The target is bacterial excinuclease ABC subunit C.

Target sequence: MVLKTMKEKKYFTYMLRCCDNSLYSGYTTDLQKRLETHNEGKGAKYTRSRLPVTLVWYKEWKDEHTARSEEIKMKRLTKEQKEEK

Starting minibinder sequence: SPSREERIAREVTRALRDRFRRDGGISAEQAKEIVEDTLRRNGIEDESLIRNLMHQAGVMAERAAEYRGERARRAMDMMLDGYRVTIRILLQ

In silico complex, binder last:
């Protein structure tokens, strides 16, 4: 019997560049899937009116709690602070 | 020297930029063809990734078509800069 190797779960905080040059911050466990969801118009209300969006930054975290906490911190940053990343 | 992912990302975005500037625009279909062809030539076989990146290119082409002249060129350049980073990240 061959045991399958379990995939390590990943937790991401990320930023998207929107068509109006604004930035959107979010959380996901699958960057590719989340970006696809956004560009299909099935993502957040903010991004749905500002397509296309592009993934311009991400950071992986050890656990979901940290990634969500960092997302909250990023949503409070000014545009200038986000652009410094 | 740039990573393989960065080289591929630059090749895709350069091809799109060159076609856009040559023709004064690009259709969604043309953009998708360029992305698919370039990715496959570089050995990318992940069909869902290719489809995702093709879709994004189509949306970019449609958005750029809402502008004319210099505004269209600037809009495309801005979107392509983000698209390059996206490709590099997703190919990792």
């Amino acid at each position: 019997m061959v045991l399958k190797t379990m995939k390590e779960k990943k937790y991401f905080t990320y930023m998207l560049r929107c068509c109006d040059n604004s930035l959107y911050s979010g959380y996901t466990t699958d960057l590719q899937k989340r970006l696809e969801t956004h560009n299909e118009g099935k993502g957040a209300k903010y991004t749905r009116s500002r397509l296309p969006v592009t993934l311009v930054w991400y950071k992986e975290w050890k656990d979901e709690h940290t990634a969500r906490s960092e997302e909250i911190k990023m949503k409070r940053l000014t545009k200038e602070q986000k652009e410094e990343k | 020297s740039p990573s393989r992912e960065e080289r591929i990302a630059r090749e895709v975005t350069r091809a799109l930029r060159d076609r856009f500037r040559r023709d004064g625009g690009i259709s969604a279909e043309q953009a998708k063809e360029i992305v698919e062809d370039t990715l496959r030539r570089n050995g990318i076989e992940d069909e869902s990734l290719i489809r995702n990146l093709m879709h994004q290119a189509g949306v970019m082409a449609e958005r750029a078509a809402e502008y004319r002249g210099e505004r269209a060129r600037r809009a495309m350049d801005m979107m392509l800069d983000g698209y390059r980073v996206t490709i590099r990240i997703l190919l990792q």

All structures and outcomes here come from comparing computed predictions, not from measurements.

## Design 1: N52Y

Binder N52, in helix 3, hydrogen-bonds to the backbone of target Q32 and rests against target E36. What's the binding verdict on N52Y?

Unfavorable: predicted binding is weaker, so the starting design remains the parent sequence. The variant cannot be placed reliably on the target. A tyrosine ring may be too bulky for a spot that suits a small amide.

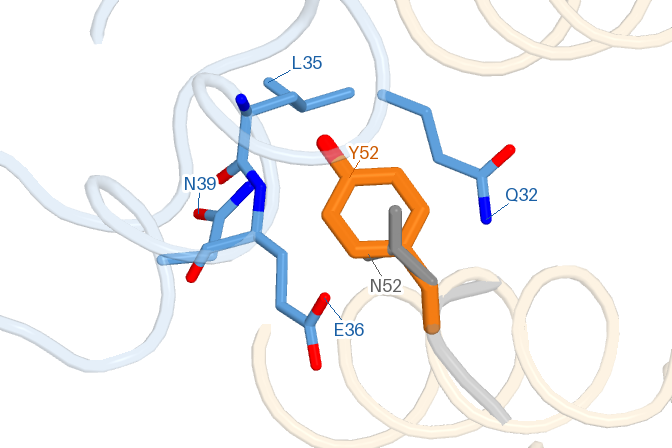
N52Y laid onto the parent's pose, with the old side chain gray, the new one orange, and target Q32, L35, E36 and N39 blue. Throughout, dashed lines are the polar contacts of just the one model drawn; the description keeps to bonds found in a majority of the models.

## Design 2: R63M

Binder R63, in helix 3, touches target C19 and P52 and hydrogen-bonds to the backbone of target L51. Does the R63M variant bind less well than the parent sequence?

Yes, it is predicted to bind less well, and R63 stays. No dependable binding arrangement emerges. Methionine is long but uncharged, which suggests that a charged or polar tip matters here.

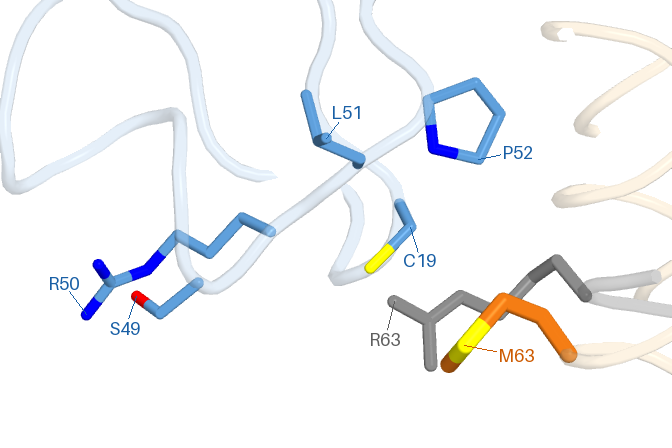
R63M beside target C19, L51 and P52.

## Design 3: V59Q

Binder V59, in helix 3, sits against target L51 and P52. Does the V59Q variant hold on to the target more tightly?

Seemingly yes: its predicted grip is far tighter, and V59Q joins the parent sequence. Q59 still touches target P52 and now reaches target N39, hydrogen-bonding to its backbone. Meanwhile, binder H55 loses its hydrogen bond and packing with that asparagine, and binder M60 loses contact with target P52. Glutamine's length and amide tip probably let it satisfy a backbone group as valine cannot, outweighing those losses.

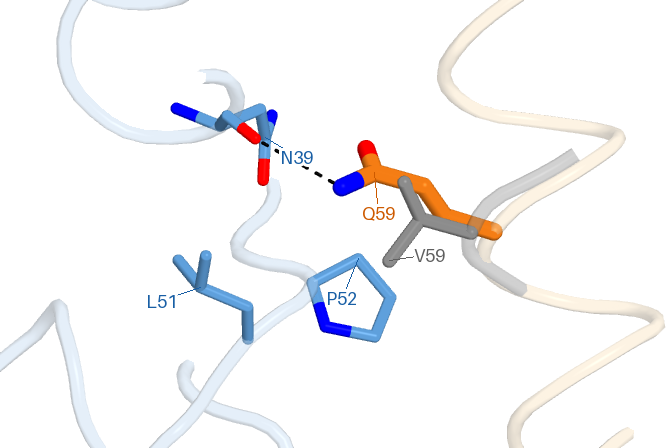
V59Q with target N39, L51 and P52.

## Design 4: L49A

Binder L49, in helix 3, leans on target Q32. Is L49A harmful or helpful?

Very harmful to predicted binding, apparently, so L49 stays. The modelled complex is too uncertain to show new contacts, but alanine is probably too short to cover the target glutamine as leucine does.

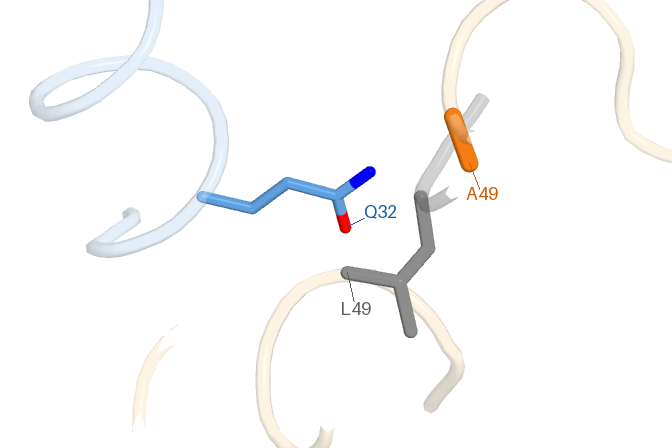
L49A next to target Q32.

## Design 5: R63M

With Q59 in place, binder R63 hydrogen-bonds to the backbone of target L51 and touches target P52. What's the binding verdict on R63M in this setting?

Unfavorable: computed binding is much weaker, and the edit is dropped. Again the binder has no reliable placement. Q59 evidently does not make up for losing the charged tip at position 63.

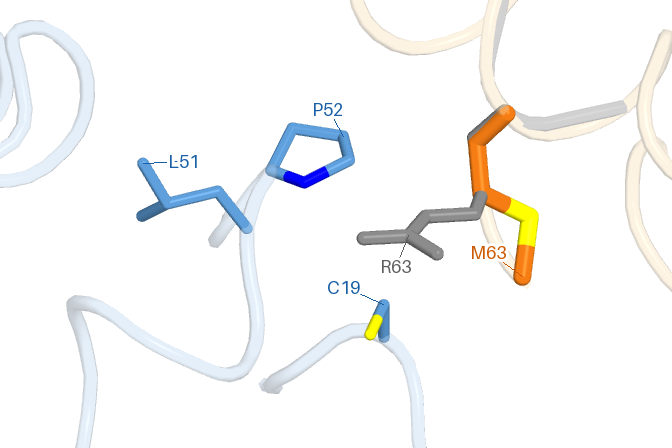
R63M laid onto the parent's pose, near target C19, L51 and P52.

## Design 6: I89F

Binder I89, in helix 4, lies against a target strand at L55, V56, W57 and Y58. Does the I89F variant bind less well than the parent sequence?

Yes, far less well in the prediction, so I89 is kept. How the variant would sit is unclear. Both residues are hydrophobic, so shape is the likely problem: a broad, rigid ring may not fit where isoleucine does.

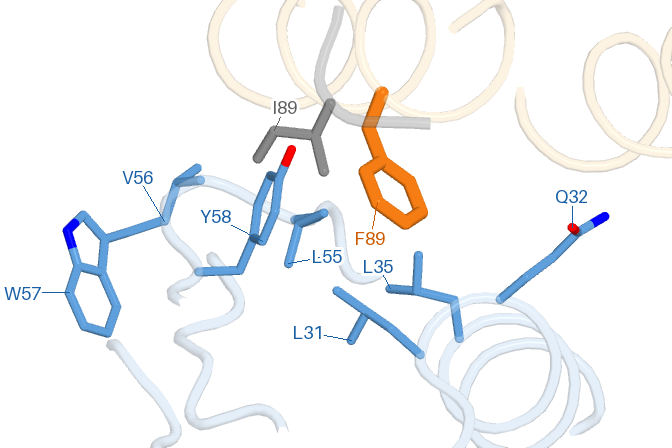
I89F among target residues including L55, V56, W57 and Y58.

## Design 7: L49H

Binder L49 lays its nonpolar side chain against Q32 on a target helix. Does the L49H variant hold on more tightly?

Seemingly not; its modelled grip loosens greatly, and the parent sequence stands. There is no trustworthy complex to inspect. Histidine could in principle hydrogen-bond to glutamine, but its flat, polar ring is probably a poor substitute for leucine's packing surface.

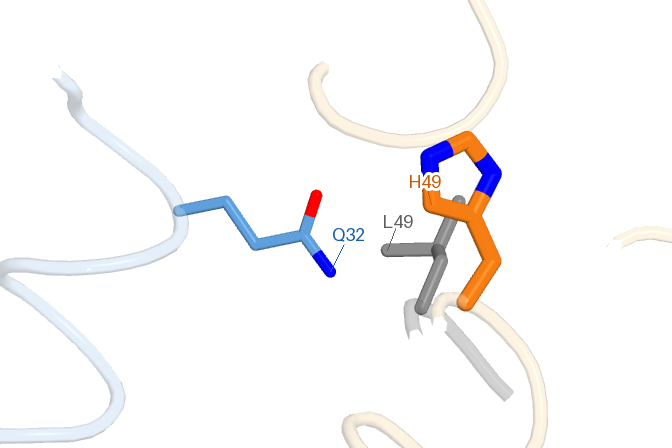
L49H beside target Q32.

## Design 8: L90K

Binder L90, in helix 4, contacts target L31 and Q32. Is L90K harmful or helpful?

Harmful, apparently: predicted affinity falls sharply, and L90 stays. The prediction settles on no clear arrangement. Lysine would bring a charge up to the target's nonpolar L31, where shielding it from water is likely to be costly.

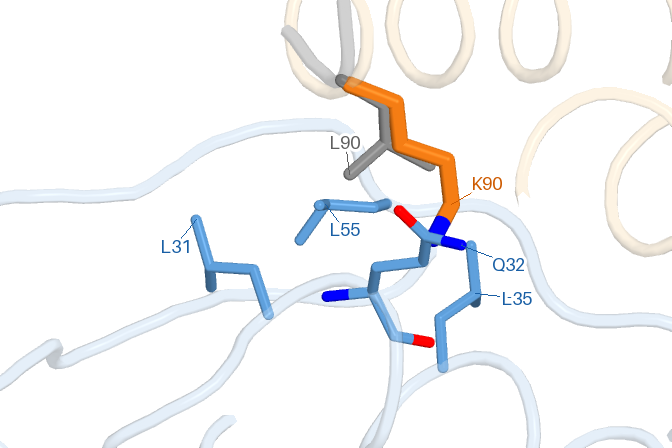
L90K laid onto the parent's pose, with target L31, Q32, L35 and L55.

## Design 9: H55R

Binder H55, in helix 3, now only grazes target N39. What's the binding verdict on H55R?

Indifferent: there is no real change in predicted binding, and the edit is not carried forward. R55 reaches target E40 and forms a salt bridge with it. Such a pair may gain little because both charges give up favorable contact with water, and the long arginine loses freedom of movement.

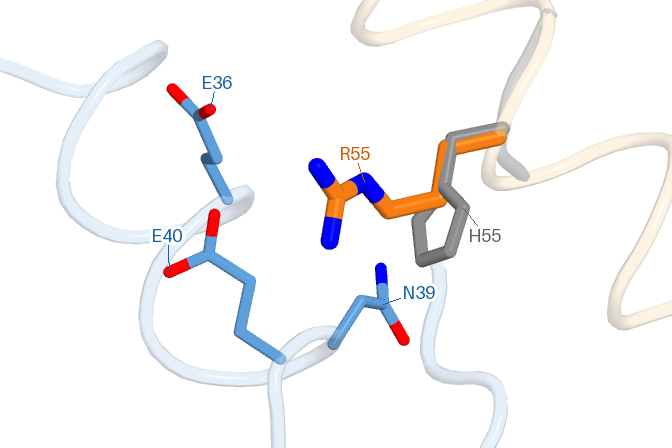
H55R with target E36, N39 and E40.

## Design 10: I89M

Binder I89 presses its branched side chain against the target strand from L55 to Y58. Does the I89M variant bind less well than the parent sequence?

Yes, it is expected to bind much less well and is set aside. Its position on the target is unresolved. Methionine is similar in volume but unbranched and flexible, which suggests that the site needs isoleucine's compact shape.

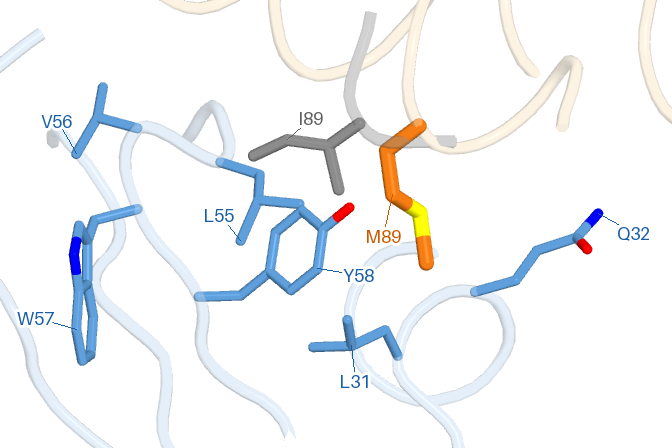
I89M near target L31, Q32 and L55 through Y58.

## Design 11: R63K

Binder R63 meets a target loop, touching P52 and hydrogen-bonding to the backbone of L51. Does the R63K variant hold on more tightly?

Seemingly yes: its computed grip tightens, and R63K joins V59Q in the parent sequence. K63 lies against target C19 and P52, without the backbone hydrogen bond, so that bond appears dispensable. Lysine may suit the loop because it is slimmer than arginine yet keeps the positive charge that methionine lacks.

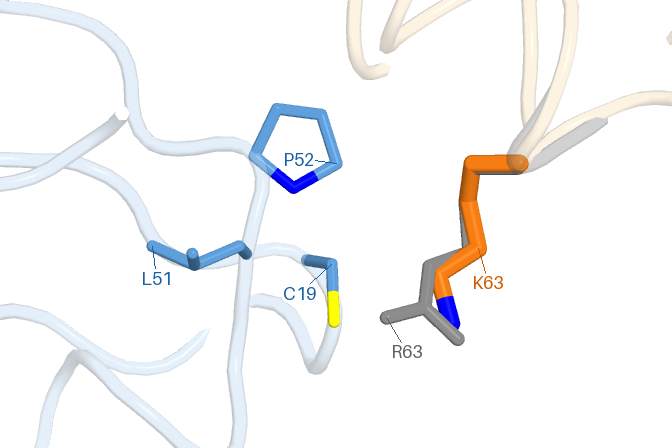
R63K beside target C19, L51 and P52.

## Design 12: Q92W

Binder Q92, in the loop ending the chain, hydrogen-bonds to target Y58. Is Q92W harmful or helpful?

Neither, apparently: predicted binding is about the same, and Q92 stays. W92 only brushes target Y58, and binder N52 loses its packing against target E36. A hydrogen bond at a potentially mobile chain end may be worth little.

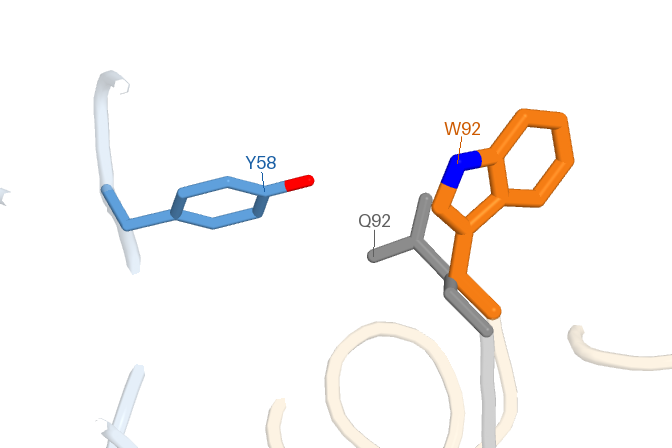
Q92W next to target Y58.

## Design 13: I89V

In the current parent sequence, binder I89 touches target L55 and Y58. What's the binding verdict on I89V?

Unfavorable: predicted binding is far weaker, so I89 remains. V89 touches the same two residues, but packing is lost between binder L90 and target L31, and between binder N52 and target E36. Valine is just one carbon smaller, so perhaps even a small gap here shifts how both binder helices sit.

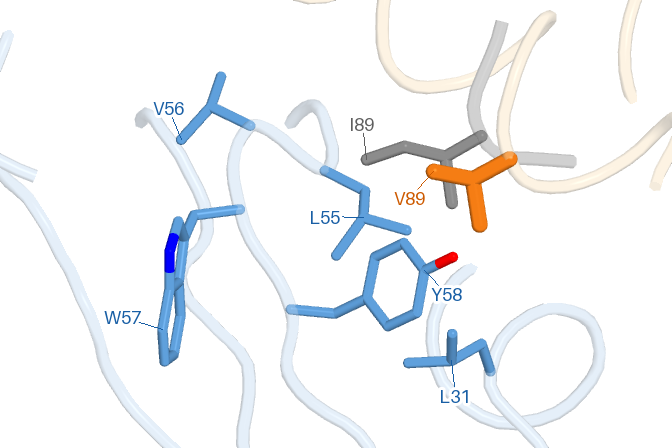
I89V with target L31 and L55 through Y58.

## Design 14: L49H

With Q59 and K63 both in the binder, its L49 still rests on target Q32. Does the L49H variant bind less well than this parent sequence?

Yes, far less well according to the prediction, and L49 is retained. Once more, no convincing complex forms. The same result in two backgrounds supports the idea that this contact needs leucine's nonpolar bulk.

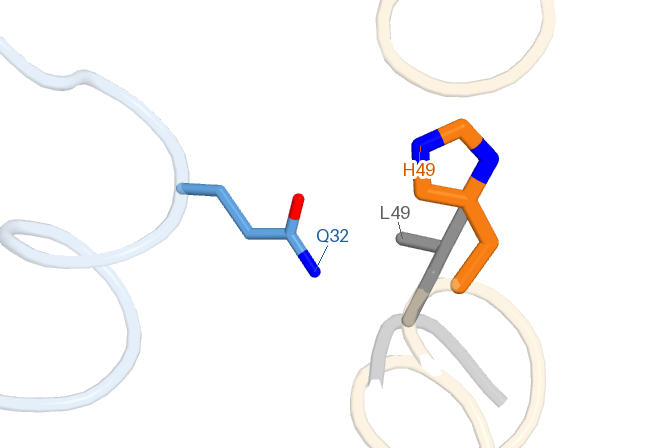
L49H shown with target Q32.

## Design 15: I89F

Binder I89 contacts target L55 and Y58 in the parent sequence carrying V59Q/R63K. Does the I89F variant hold on more tightly here?

Seemingly not; its predicted grip again loosens greatly, and the edit is discarded. The binder's placement is uncertain. Taken with methionine and valine, phenylalanine points to a site closely matched to isoleucine in both size and branching.

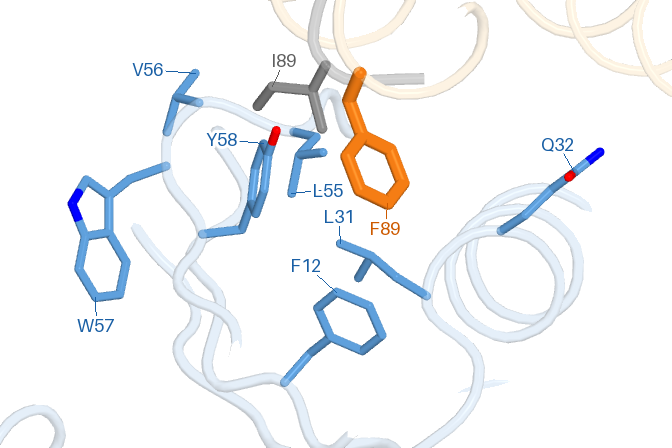
I89F among target residues including F12, L31, L55 and Y58.

## Design 16: N52K

Binder N52 now both touches and hydrogen-bonds to target E36. Is N52K harmful or helpful?

Very harmful to modelled binding, apparently, so N52 stays. Lysine might seem a natural partner for glutamate, but there is no reliable structure to show such a pairing. As with tyrosine, a longer side chain probably cannot reproduce asparagine's close polar fit.

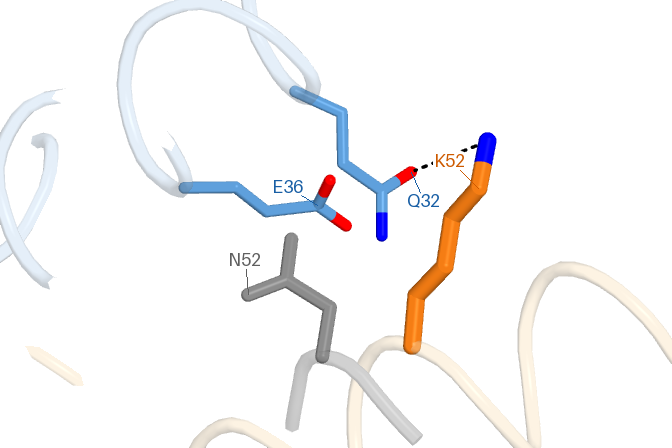
N52K beside target Q32 and E36.

## Design 17: Q56I

Binder Q56, in helix 3, lies against target L35. What's the binding verdict on Q56I?

Favorable: predicted binding is stronger, and Q56I enters the parent sequence. I56 touches the same target leucine, so no new partner explains the gain. A branched hydrocarbon probably matches that nonpolar surface better than a polar amide does.

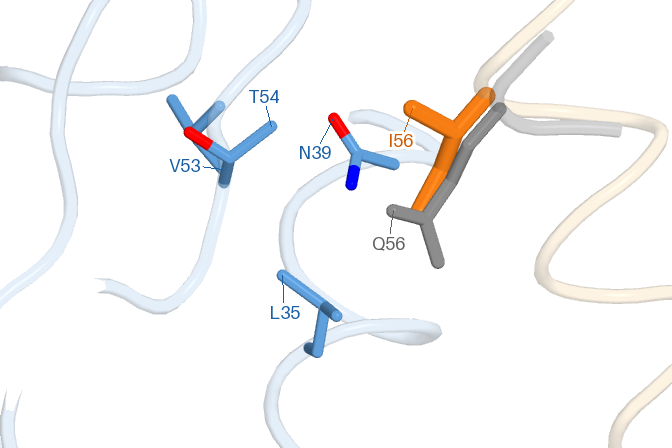
Q56I with target L35, N39, V53 and T54.

## What this target wants

The best design overall carries Q56I/V59Q/R63K and is predicted to bind far better than the starting sequence, with a confidently modelled interface.

Final sequence: SPSREERIAREVTRALRDRFRRDGGISAEQAKEIVEDTLRRNGIEDESLIRNLMHIAGQMAEKAAEYRGERARRAMDMMLDGYRVTIRILLQ

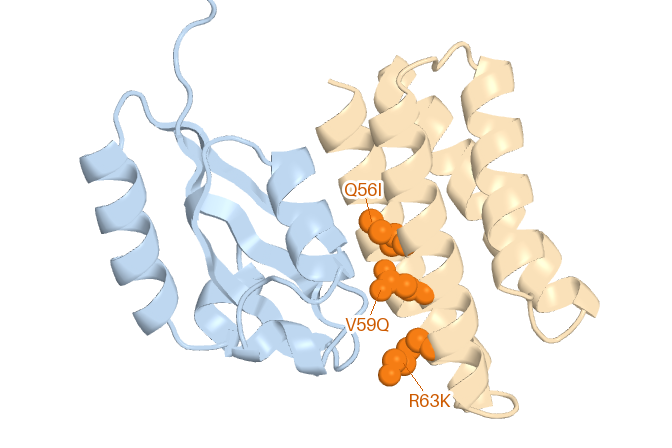
The whole final complex, with the target pale blue, the binder pale orange and the side chains changed by Q56I/V59Q/R63K as orange spheres.

Along binder helix 3, the predictions favor a mix of nonpolar and polar side chains, each matched to its patch. Nonpolar L49 and I56 cover target Q32 and L35, respectively. A short amide at 52 meets target Q32 and E36, while a longer amide at 59 reaches the backbone of target N39. At 63, beside target C19 and P52, a positive side chain is favored, with lysine ahead of arginine.

On helix 4, they favor isoleucine at 89 against target L55 and Y58, and leucine at 90 against target L31 and Q32. Binder S48 in helix 3 and M78, M79, V85 and T86 in helix 4 also contact the target, but their preferences are untested. Binder positions 55 and 92 each tolerate the one edit tried, without benefit.

The predictions argue against larger side chains at binder position 52, alanine or histidine at 49, methionine at 63 and lysine at 90. They also favor leaving I89 alone, since even hydrophobic replacements, whether smaller, more flexible or aromatic, sharply weaken predicted binding.